The target is a probable nicotinate-nucleotide adenylyltransferase from Cyanobacteriota: MRVALFGTSADPPTSGHLAILCWLSQRFDWVAVWAADNPFKPQQTPLEHRSEMLRLLVEEMPQQNVGFHPELSSYRTLETVEKAKQRWGEGVDLTLVIGSDLISQLPRWYQVKDLLQQVQLLVVPRPGYAIENDNIEGLRQLGGTIAIADLTGLDVSSTAYRKNGDTQVLTPLIQAYIHQQHLYKCQDAPKEKLSIR

The starting binder is an antibody Fv: VH: QVQLVQSGAEVKKPGASVKVSCKASGYNFIVYRMNWVRQAPRQGLEWMGMILPFSGRTRYAQKFKDRVTMTRDTSTSTVYMELSSLRSEDTAVYYCARFDKESMESLGKFYWGQGTLVTVSS VL: DIVMTQTPLSLSVTPGQPASISCRSSESVQHSKAITFLYWYLHKPGQPPQLLIYLASKRASGVPDRFSGSGSGTDFTLKISRVEAEDVGVYYCMQNPQIPLTFGGGTKVEIK

Computed backbone of the complex, before any changes:
């Protein structure tokens, strides 16, 4: 059984996250997604809101093999892997999904060599974060098995919304949640009509 | 604990409508789909449709799409299923049911309401 | 919509004897080579439906090992190695890779 592990800040979740989840659902038996708690990012939207938004996104998806797994969230990714093995068995084939923005940081993660022996890495390209051959080779020298996701044409980010108010990166459902909960006050999204009945 | 409490039994004449309620408690109502399933005495279980309570978005089984309407009231954590143009073959127990997408087992492990008997007779 | 067809419609079984229930889908319910979204339930009078088997062959938590599921693609079988009095009820298969979710017509299992 092949399981994709996708921890994401989702601050907020975007149509880009939806596209990644859709892509993963076609290639894995199960896709486990959760809102990541990152103590190194100041002033993140509270985890409870990011988690609710991400669960809403998952519940609207027609794909039945994408699940919301808040129990997998951990400061240390190796702990996430241990929890995944408890849930799906020691023989589960785990793929850790990361954005290309994390490649340079990954060698500094807690017990990264042990982690890389237990998972395959799947790198999702992100605009502005080039995938450098030296960084990929460095991960291989640490014992990593790395693949790059062939995702075409998606240029959306939570940062574009937070900094510029670009609501085009959000789904109508997430825009409605942000408005209802008064999130991102300095960057309040322009009101779009909630046309969902 | 997840609880789904449905409205009481109803007796209807052919051609009438029925509206069954399902009040949820013990979880975050708006972020989980609610399904409606009915059991006719000789036809077994039938999935009728679902609603996502936050958005109100619905998906209906083709058999029912012209006669069923599902709505919700988020202030009372309640979903509604209305079936119109009732026929005698609509006599069944109607269930609201919820599952979650937290595991492959949980996709089949519904939390069920107690059921609402709807009897359609002349 | 995917039509689920169960056979037989009823079984009358002597206690301790095996039972076998067939389920056929009008289209493949296989999501991948490893995963088939096919479920089996027991519906006892006065109780909600109980999940027995998930992913065609895996026993749900707390289900006795006398229950087993098999099959792939469009053809599935639920087996009870030794029927007990508590196994009386109506058995359903269900598919979940496609909306609408669809159930088989049911198989009533009775004790002789």
């Amino acid at each position: 059984m092949r399981v994709a592990l996708f921890g994401t800040s989702a601050d907020p979740p975007t149509s880009g996250h939806l596209a990644i989840l859709c892509w993963l659902s076609q290639r894995f038996d199960w896709v486990a997604v959760w809102a990541a708690d990152n103590p190194f990012k100041p002033q993140q939207t509270p985890l409870e809101h990011r988690s609710e938004m991400l669960r809403l996104l998952v519940e609207e998806m027609p794909q039945q093999n994408v699940g919301f797994h808040p129990e997998l969230s951990s400061y240390r990714t190796l702990e996430t892997v241990e929890k995944a093995k408890q849930r799906w068995g020691e023989g589960v084939d785990l793929t850790l999904v990361i954005g290309s923005d994390l490649i340079s940081q990954l060698p500094r993660w807690y017990q990264v060599k042990d982690l890389l022996q237990q998972v395959q890495l799947l790198v999702v390209p992100r605009p502005g974060y080039a995938i450098e051959n030296d960084n990929i080779e460095g991960l291989r020298q640490l014992g990593g098995t790395i693949a790059i996701a062939d995702l075409t044409g998606l240029d959306v980010s939570s940062t574009a919304y937070r900094k510029n108010g670009d609501t085009q990166v959000l789904t109508p459902l997430i825009q409605a949640y942000i408005h209802q909960q008064h999130l991102y006050k300095c960057q309040d999204a322009p009101k779009e009509k909630l046309s969902i009945r | 604990q997840v609880q789904l409490v449905q409205s009481g039994a109803e007796v209807k004449k052919p051609g009438a409508s029925v509206k069954v309620s399902c009040k949820a408690s013990g979880y975050n109502f708006i972020v989980y789909r609610m399904n409606w399933v009915r059991q006719a005495p000789r036809q077994g279980l039938e999935w009728m449709g679902m609603i996502l309570p936050f958005s109100g978005r619905t998906r209906y089984a083709q058999k029912f799409k012209d006669r069923v309407t599902m709505t919700r009231d988020t202030s009372t954590s309640t979903v509604y299923m209305e079936l119109s143009s009732l026929r005698s073959e609509d006599t069944a127990v109607y269930y609201c049911a919820r599952f979650d997408k937290e595991s492959m087992e949980s996709l089949g492990k519904f939390y069920w309401g107690q059921g609402t008997l709807v009897t359609v007779s002349s | 919509d995917i039509v689920m067809t169960q056979t037989p419609l009823s079984l009358s079984v002597t206690p301790g004897q095996p039972a076998s229930i067939s389920c056929r889908s009008s289209e493949s319910v296989q999501h991948s080579k490893a995963i088939t979204f096919l479920y089996w339930y027991l519906h006892k009078p006065g109780q909600p439906p109980q999940l027995l088997i998930y992913l065609a062959s895996k026993r749900a938590s707390g289900v006795p090992d006398r229950f087993s599921g098999s099959g792939s693609g469009t053809d599935f079988t639920l087996k009870i190695s030794r029927v007990e009095a508590e196994d009386v009820g109506v058995y359903y298969c269900m598919q979940n890779p496609q909306i609408p979710l669809t159930f088989g017509g049911g198989t009533k299992v009775e004790i002789k």

Binder residues carry the prefix VH or VL, and unprefixed residues belong to the target. Numbering runs sequentially along each chain and follows no antibody scheme. All structures and changes in binding are computed, and none is confirmed by measurement.

The site centres on a helix bearing E52, R55, L56, E59 and E60, and the loop from M61 to N65. On one side, L56 joins L173, A176 and Y177 in a nonpolar patch under CDR-H2. On the other, M1, D29 and W30 meet CDR-H3 and CDR-L1. Each variant is built on and compared with the template, the best design so far.

## Variant 1: VH E102D

VH E102, in CDR-H3, forms a salt bridge with R55 and backbone hydrogen bonds to H69 and R87. With aspartate here, predicted association is on par with the template, which is retained. The shorter acid keeps R55 and H69 but loses the bond to R87, while VH V31 gains contact with E52. Glutamate's extra length seems dispensable in this setting.

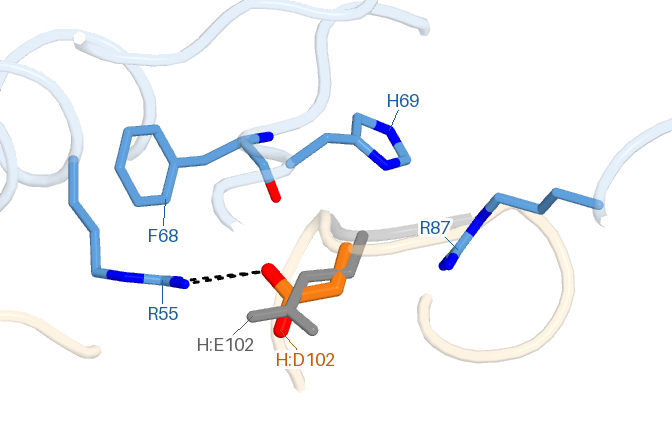
VH E102D, with the old side chain in gray, the new in orange, and target R55, F68, H69 and R87 in blue. Throughout, dashed lines are the polar contacts of just the one model drawn; a bond that most other predictions lack is treated as absent in the text.

## Variant 2: VH R57K

VH R57, in CDR-H2, lies against E60 and pairs with its charge. The lysine variant is predicted to bind as strongly as the template, so arginine stays. Lysine gives up the packing but preserves the salt bridge, suggesting that either cation serves.

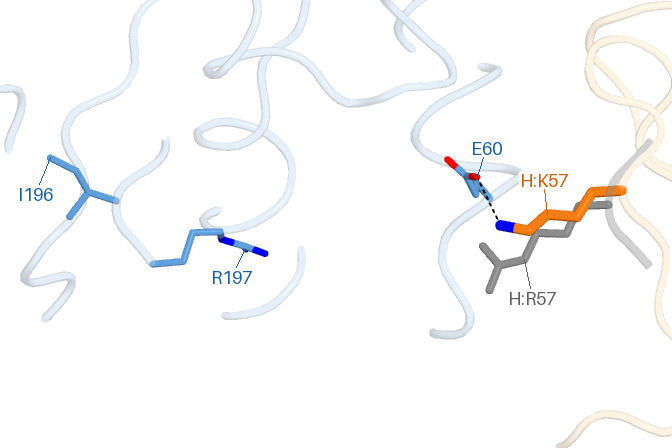
VH R57K with target E60, I196 and R197.

## Variant 3: VH K101Y

VH K101, in CDR-H3, hydrogen-bonds to the backbone of V58, M61 and Q63, rests on Q64, and pairs its main chain with that of F68. In the model, the tyrosine variant looks like a far worse binder than the template and is discarded. No reliable pose emerges. Lysine's flexible ammonium tip probably suits a cluster of backbone carbonyls that a bulky, neutral ring cannot satisfy.

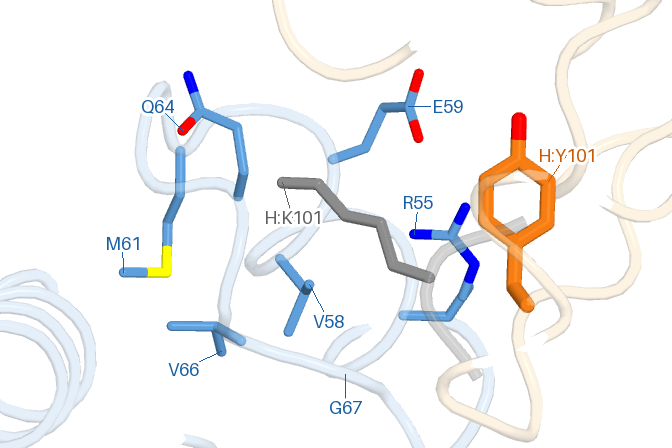
VH K101Y with target residues including V58, M61, Q64 and V66.

## Variant 4: VL P97L

VL P97, in CDR-L3, makes no lasting contact with the target. For the binder carrying leucine, computed association is favored, and it becomes the template. Leucine only grazes Q64, while VL F37 gains packing against that residue. These small changes hardly explain the gain, although removing proline's constraint may let the loop settle differently.

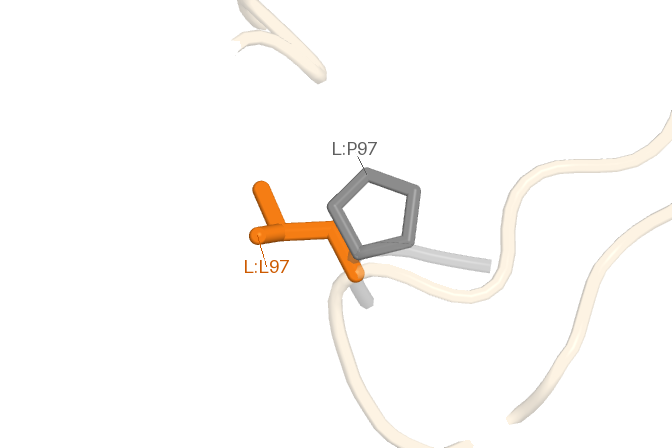
VL P97L, with no target residue near enough to be drawn.

## Variant 5: VH M104P

VH M104, in CDR-H3, rests against M1 and W30. The proline variant is predicted to bind more strongly than the template and replaces it.

Proline keeps the same partners, but the surrounding bonds shift. VH R33 gains a hydrogen bond to Q64, and VH K101 gains one to the V66 backbone. VH E102 moves its salt bridge from R55 to R87 and loses its backbone bond to R87, while VL H31 releases N65. Proline may stiffen the loop in a useful shape while still offering a nonpolar surface.

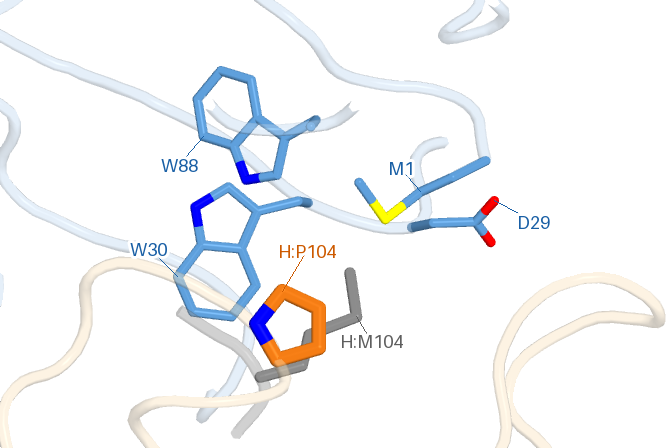
VH M104P with target M1, D29, W30 and W88.

## Variant 6: VH S55D

VH S55, in CDR-H2, bonds to E60 in the starting model but only brushes L173 in the template. With aspartate, predicted association is about level, and serine stays. Aspartate packs against L173 without finding a charged partner. Contacts gained at N65 may offset hydrogen bonds lost at Q64 and V66.

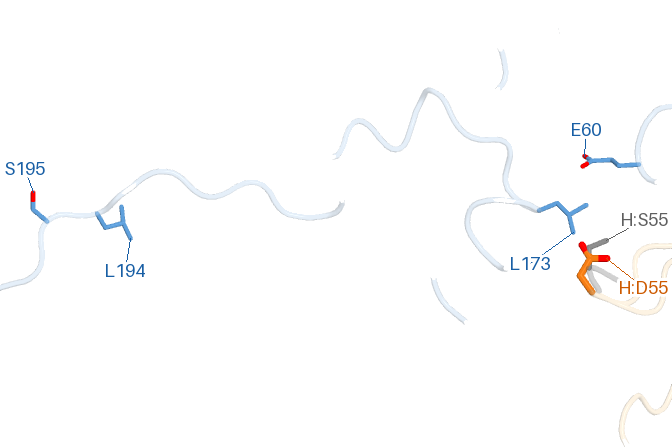
VH S55D with target E60, L173, L194 and S195.

## Variant 7: VH I30T + VH V31L

In CDR-H1, VH I30 grazes L56, and VH V31 lies on R55 and L56. The double variant looks like a better binder in the model, and both substitutions enter the template.

Threonine remains peripheral, whereas leucine extends its packing to E52. Hydrogen bonds return between VH E102 and R87 and between VL H31 and N65, while VH N28 loses its bond to E52. Wider coverage of the helix is a plausible cause, but neither substitution is tested alone.

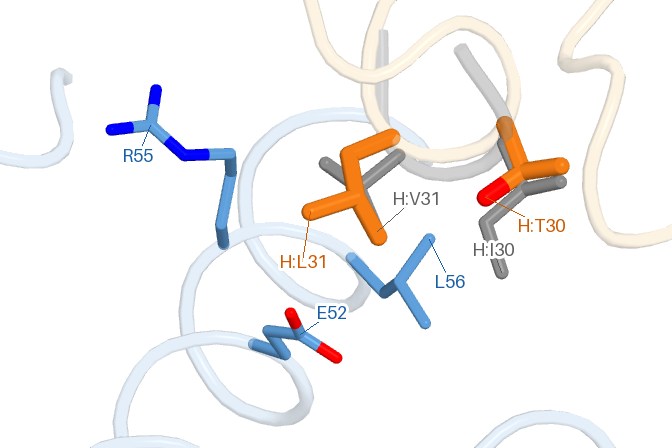
VH I30T + VH V31L with target E52, R55 and L56.

## Variant 8: VH F54I + VL N96H

VH F54, in CDR-H2, covers L56, L173, A176, Y177 and Q180. VL N96, in CDR-L3, touches and hydrogen-bonds to Q64. For the binder carrying both substitutions, computed association is disfavored, and the template stands.

Histidine preserves the Q64 contacts, but the smaller isoleucine reaches only L56 and L173. VH R33 loses contacts with E59 and Q64 while gaining a bond to the M61 backbone. This variant alone cannot assign the loss to either substitution.

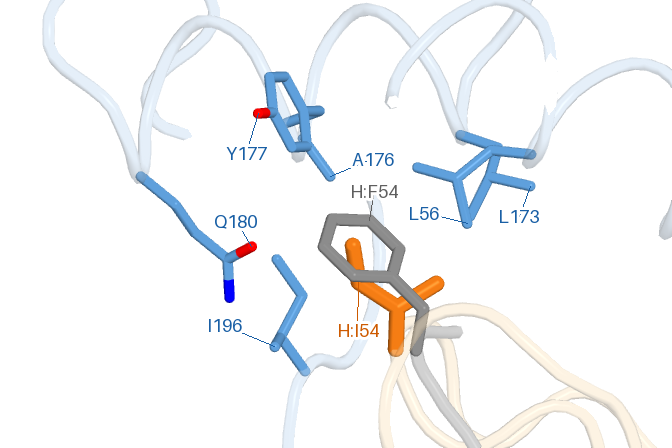
VH F54I with target L56, L173, A176, Y177 and Q180.

## Variant 9: VL N96H

Here only VL N96, a partner of Q64, changes. The histidine variant is expected to bind about as strongly as the template and is not adopted. Its ring both packs against and hydrogen-bonds to Q64, apparently standing in for the amide. Elsewhere, VH K101 gains a bond to M61, while the bond from VH R33 to Q64 and some packing on E60 disappear.

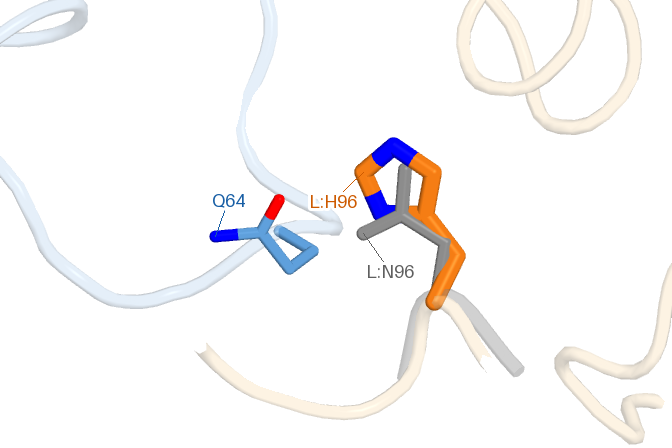
VL N96H with target Q64.

## Variant 10: VH F54I

Now only VH F54, the ring over the nonpolar patch, changes. In the model, this variant looks neither better nor worse than the template, so phenylalanine stays. Isoleucine retains only L56 and VH L52 loses its packing, though VH E102 gains a backbone bond to W88. The contacts do not readily explain this tolerance. VH F54I and VL N96H each seem acceptable alone, with a cost that shows in combination.

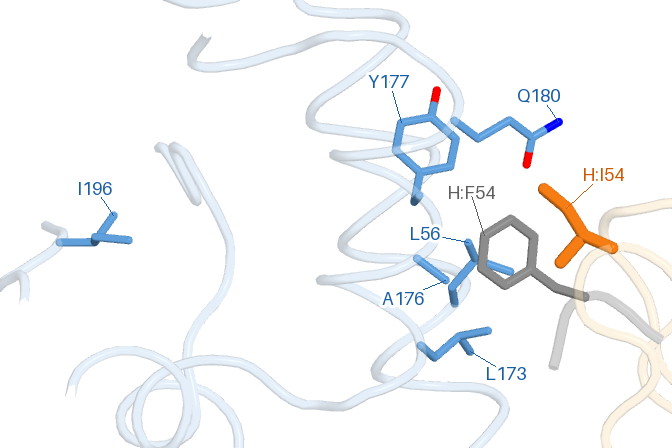
VH F54I with target L56, L173, A176, Y177 and Q180.

## Variant 11: VH R59K

VH R59, in CDR-H2, bonds to the E60 backbone and leans on P62. With lysine, predicted association matches that of the template, which is kept. Lysine loses the bond and only skims P62, and VH L52 slips off E60, so these contacts probably contribute little.

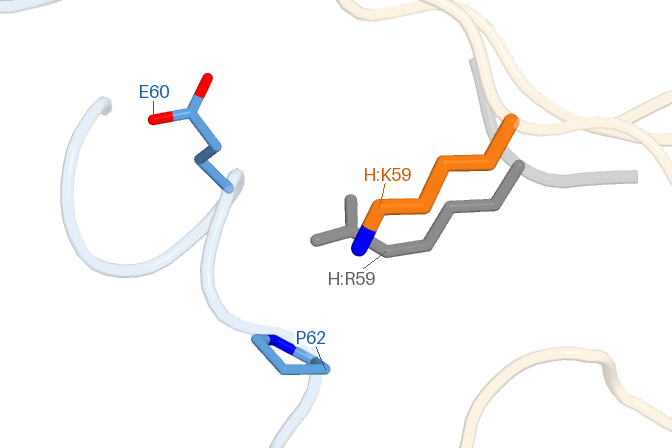
VH R59K with target E60 and P62.

## Variant 12: VH F54I + VL I99E

VH F54 covers the nonpolar patch, while VL I99, in CDR-L3, sits against P62 and Q64. This variant is predicted to bind less strongly than the template and is dropped.

VH I54 reaches L56, L173 and Y177, and VL E99 keeps P62 but loses Q64. VH R33 rearranges as in variant 8. Because VH F54I alone is tolerated, a charge replacing nonpolar packing at VL 99 is a likely cause, though the penalty may require both substitutions.

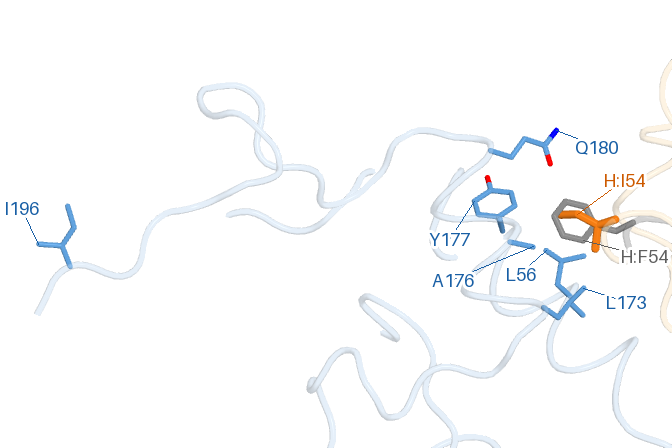
VH F54I with target L56, L173, A176, Y177 and Q180.

## Variant 13: VL F37E

VL F37, in CDR-L1, lies against N65. The glutamate variant looks like a far worse binder in the model, and the template is unchanged. The complex cannot be placed with confidence, so its contacts are unknown. The ring may provide a platform for the target loop, where a carboxylate would be costly to bury.

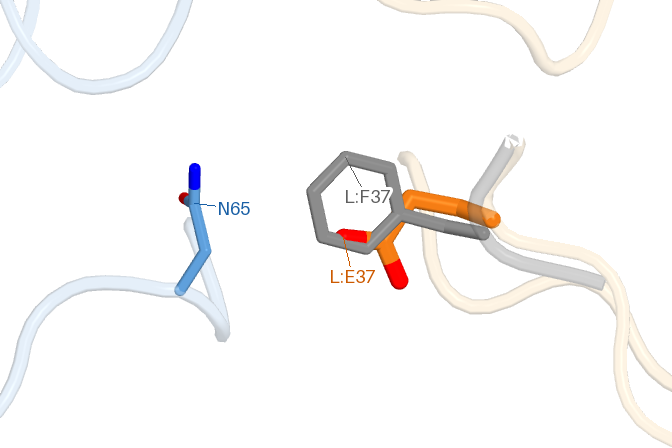
VL F37E with target N65, the old binder superimposed on the new pose.

## Variant 14: VL H31R

VL H31, in CDR-L1, hydrogen-bonds to N65 and the backbone of S25 and F28, and touches Q26 and D29. With arginine, computed association is on par with the template, and histidine stays. Arginine keeps only S25 and Q26. A new backbone bond between VL S32 and D29 may partly compensate.

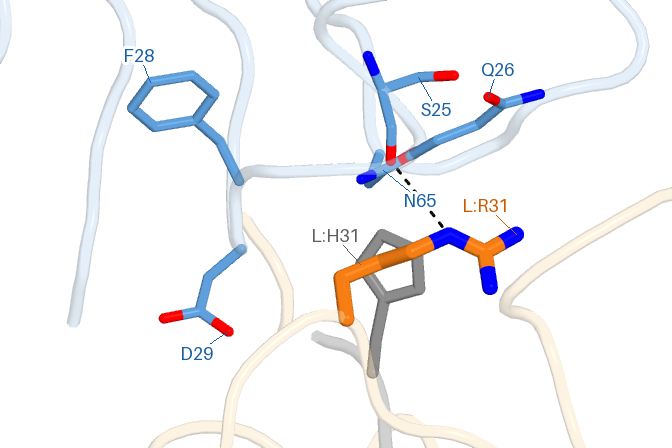
VL H31R with target S25, Q26, F28, D29 and N65.

## Variant 15: VH L52I + VH S103I

VH L52, in CDR-H2, packs against L56 and E60, while VH S103, in CDR-H3, brushes W30 and W88. This variant is predicted to bind far less strongly than the template and is rejected.

VH I52 merely grazes E59, and VH I103 scarcely reaches R87. Despite some gains elsewhere, VH R33 loses its bond to Q64, VH R57 its packing on E60, and VH K101 its bond to V58. Beta-branched side chains may distort either loop, but their effects cannot be separated here.

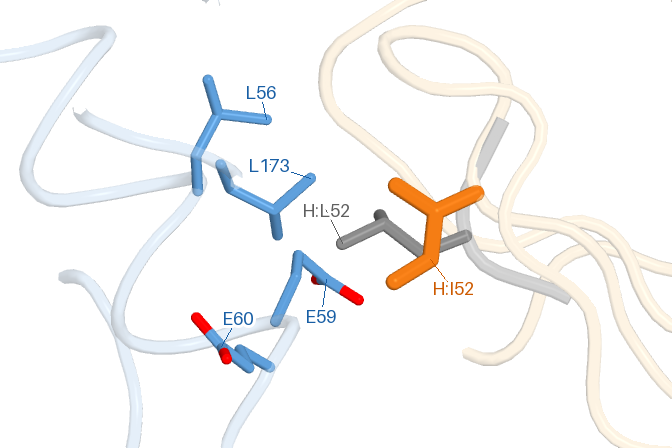
VH L52I with target L56, E59, E60 and L173.

## What the target asks of a binder

The best design carries VH I30T + VH V31L + VH M104P + VL P97L and is predicted to bind far better than the start: VH: QVQLVQSGAEVKKPGASVKVSCKASGYNFTLYRMNWVRQAPRQGLEWMGMILPFSGRTRYAQKFKDRVTMTRDTSTSTVYMELSSLRSEDTAVYYCARFDKESPESLGKFYWGQGTLVTVSS VL: DIVMTQTPLSLSVTPGQPASISCRSSESVQHSKAITFLYWYLHKPGQPPQLLIYLASKRASGVPDRFSGSGSGTDFTLKISRVEAEDVGVYYCMQNLQIPLTFGGGTKVEIK

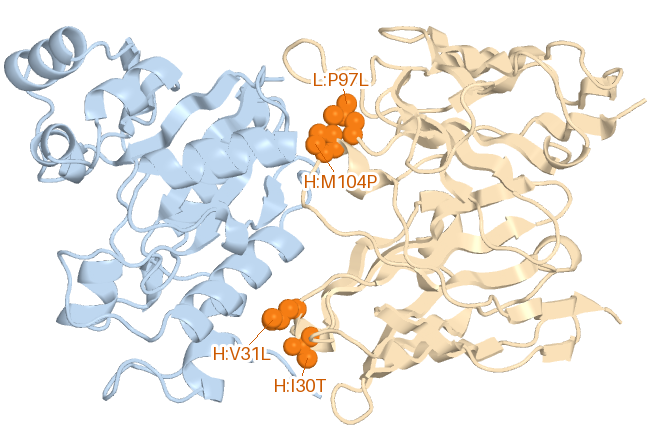
The final complex, with the target in pale blue, the binder in pale orange, and side chains that differ from the start as orange spheres.

The predictions favor lysine at VH 101 to engage the target backbone around V58 to V66, and phenylalanine at VL 37 against N65. They also favor proline at VH 104 beside M1 and W30, leucine at VL 97, and the pairing of VH T30 with VH L31 along the helix.

Charges are matched by VH R33 at E59, either arginine or lysine at VH 57 facing E60, and an acid at VH 102 near R55 and R87. Nonpolar side chains at VH 52, VH 54 and VL 99 cover the surfaces around L56 and P62. VH 55, VH 59, VL 31 and VL 96 each accept the polar alternative tried.

The predictions argue against tyrosine at VH 101, glutamate at VL 37, and isoleucines at VH 52 and VH 103 together. They also disfavor combining VH F54I with VL N96H or VL I99E, so a substitution tolerated alone should not be assumed harmless alongside another.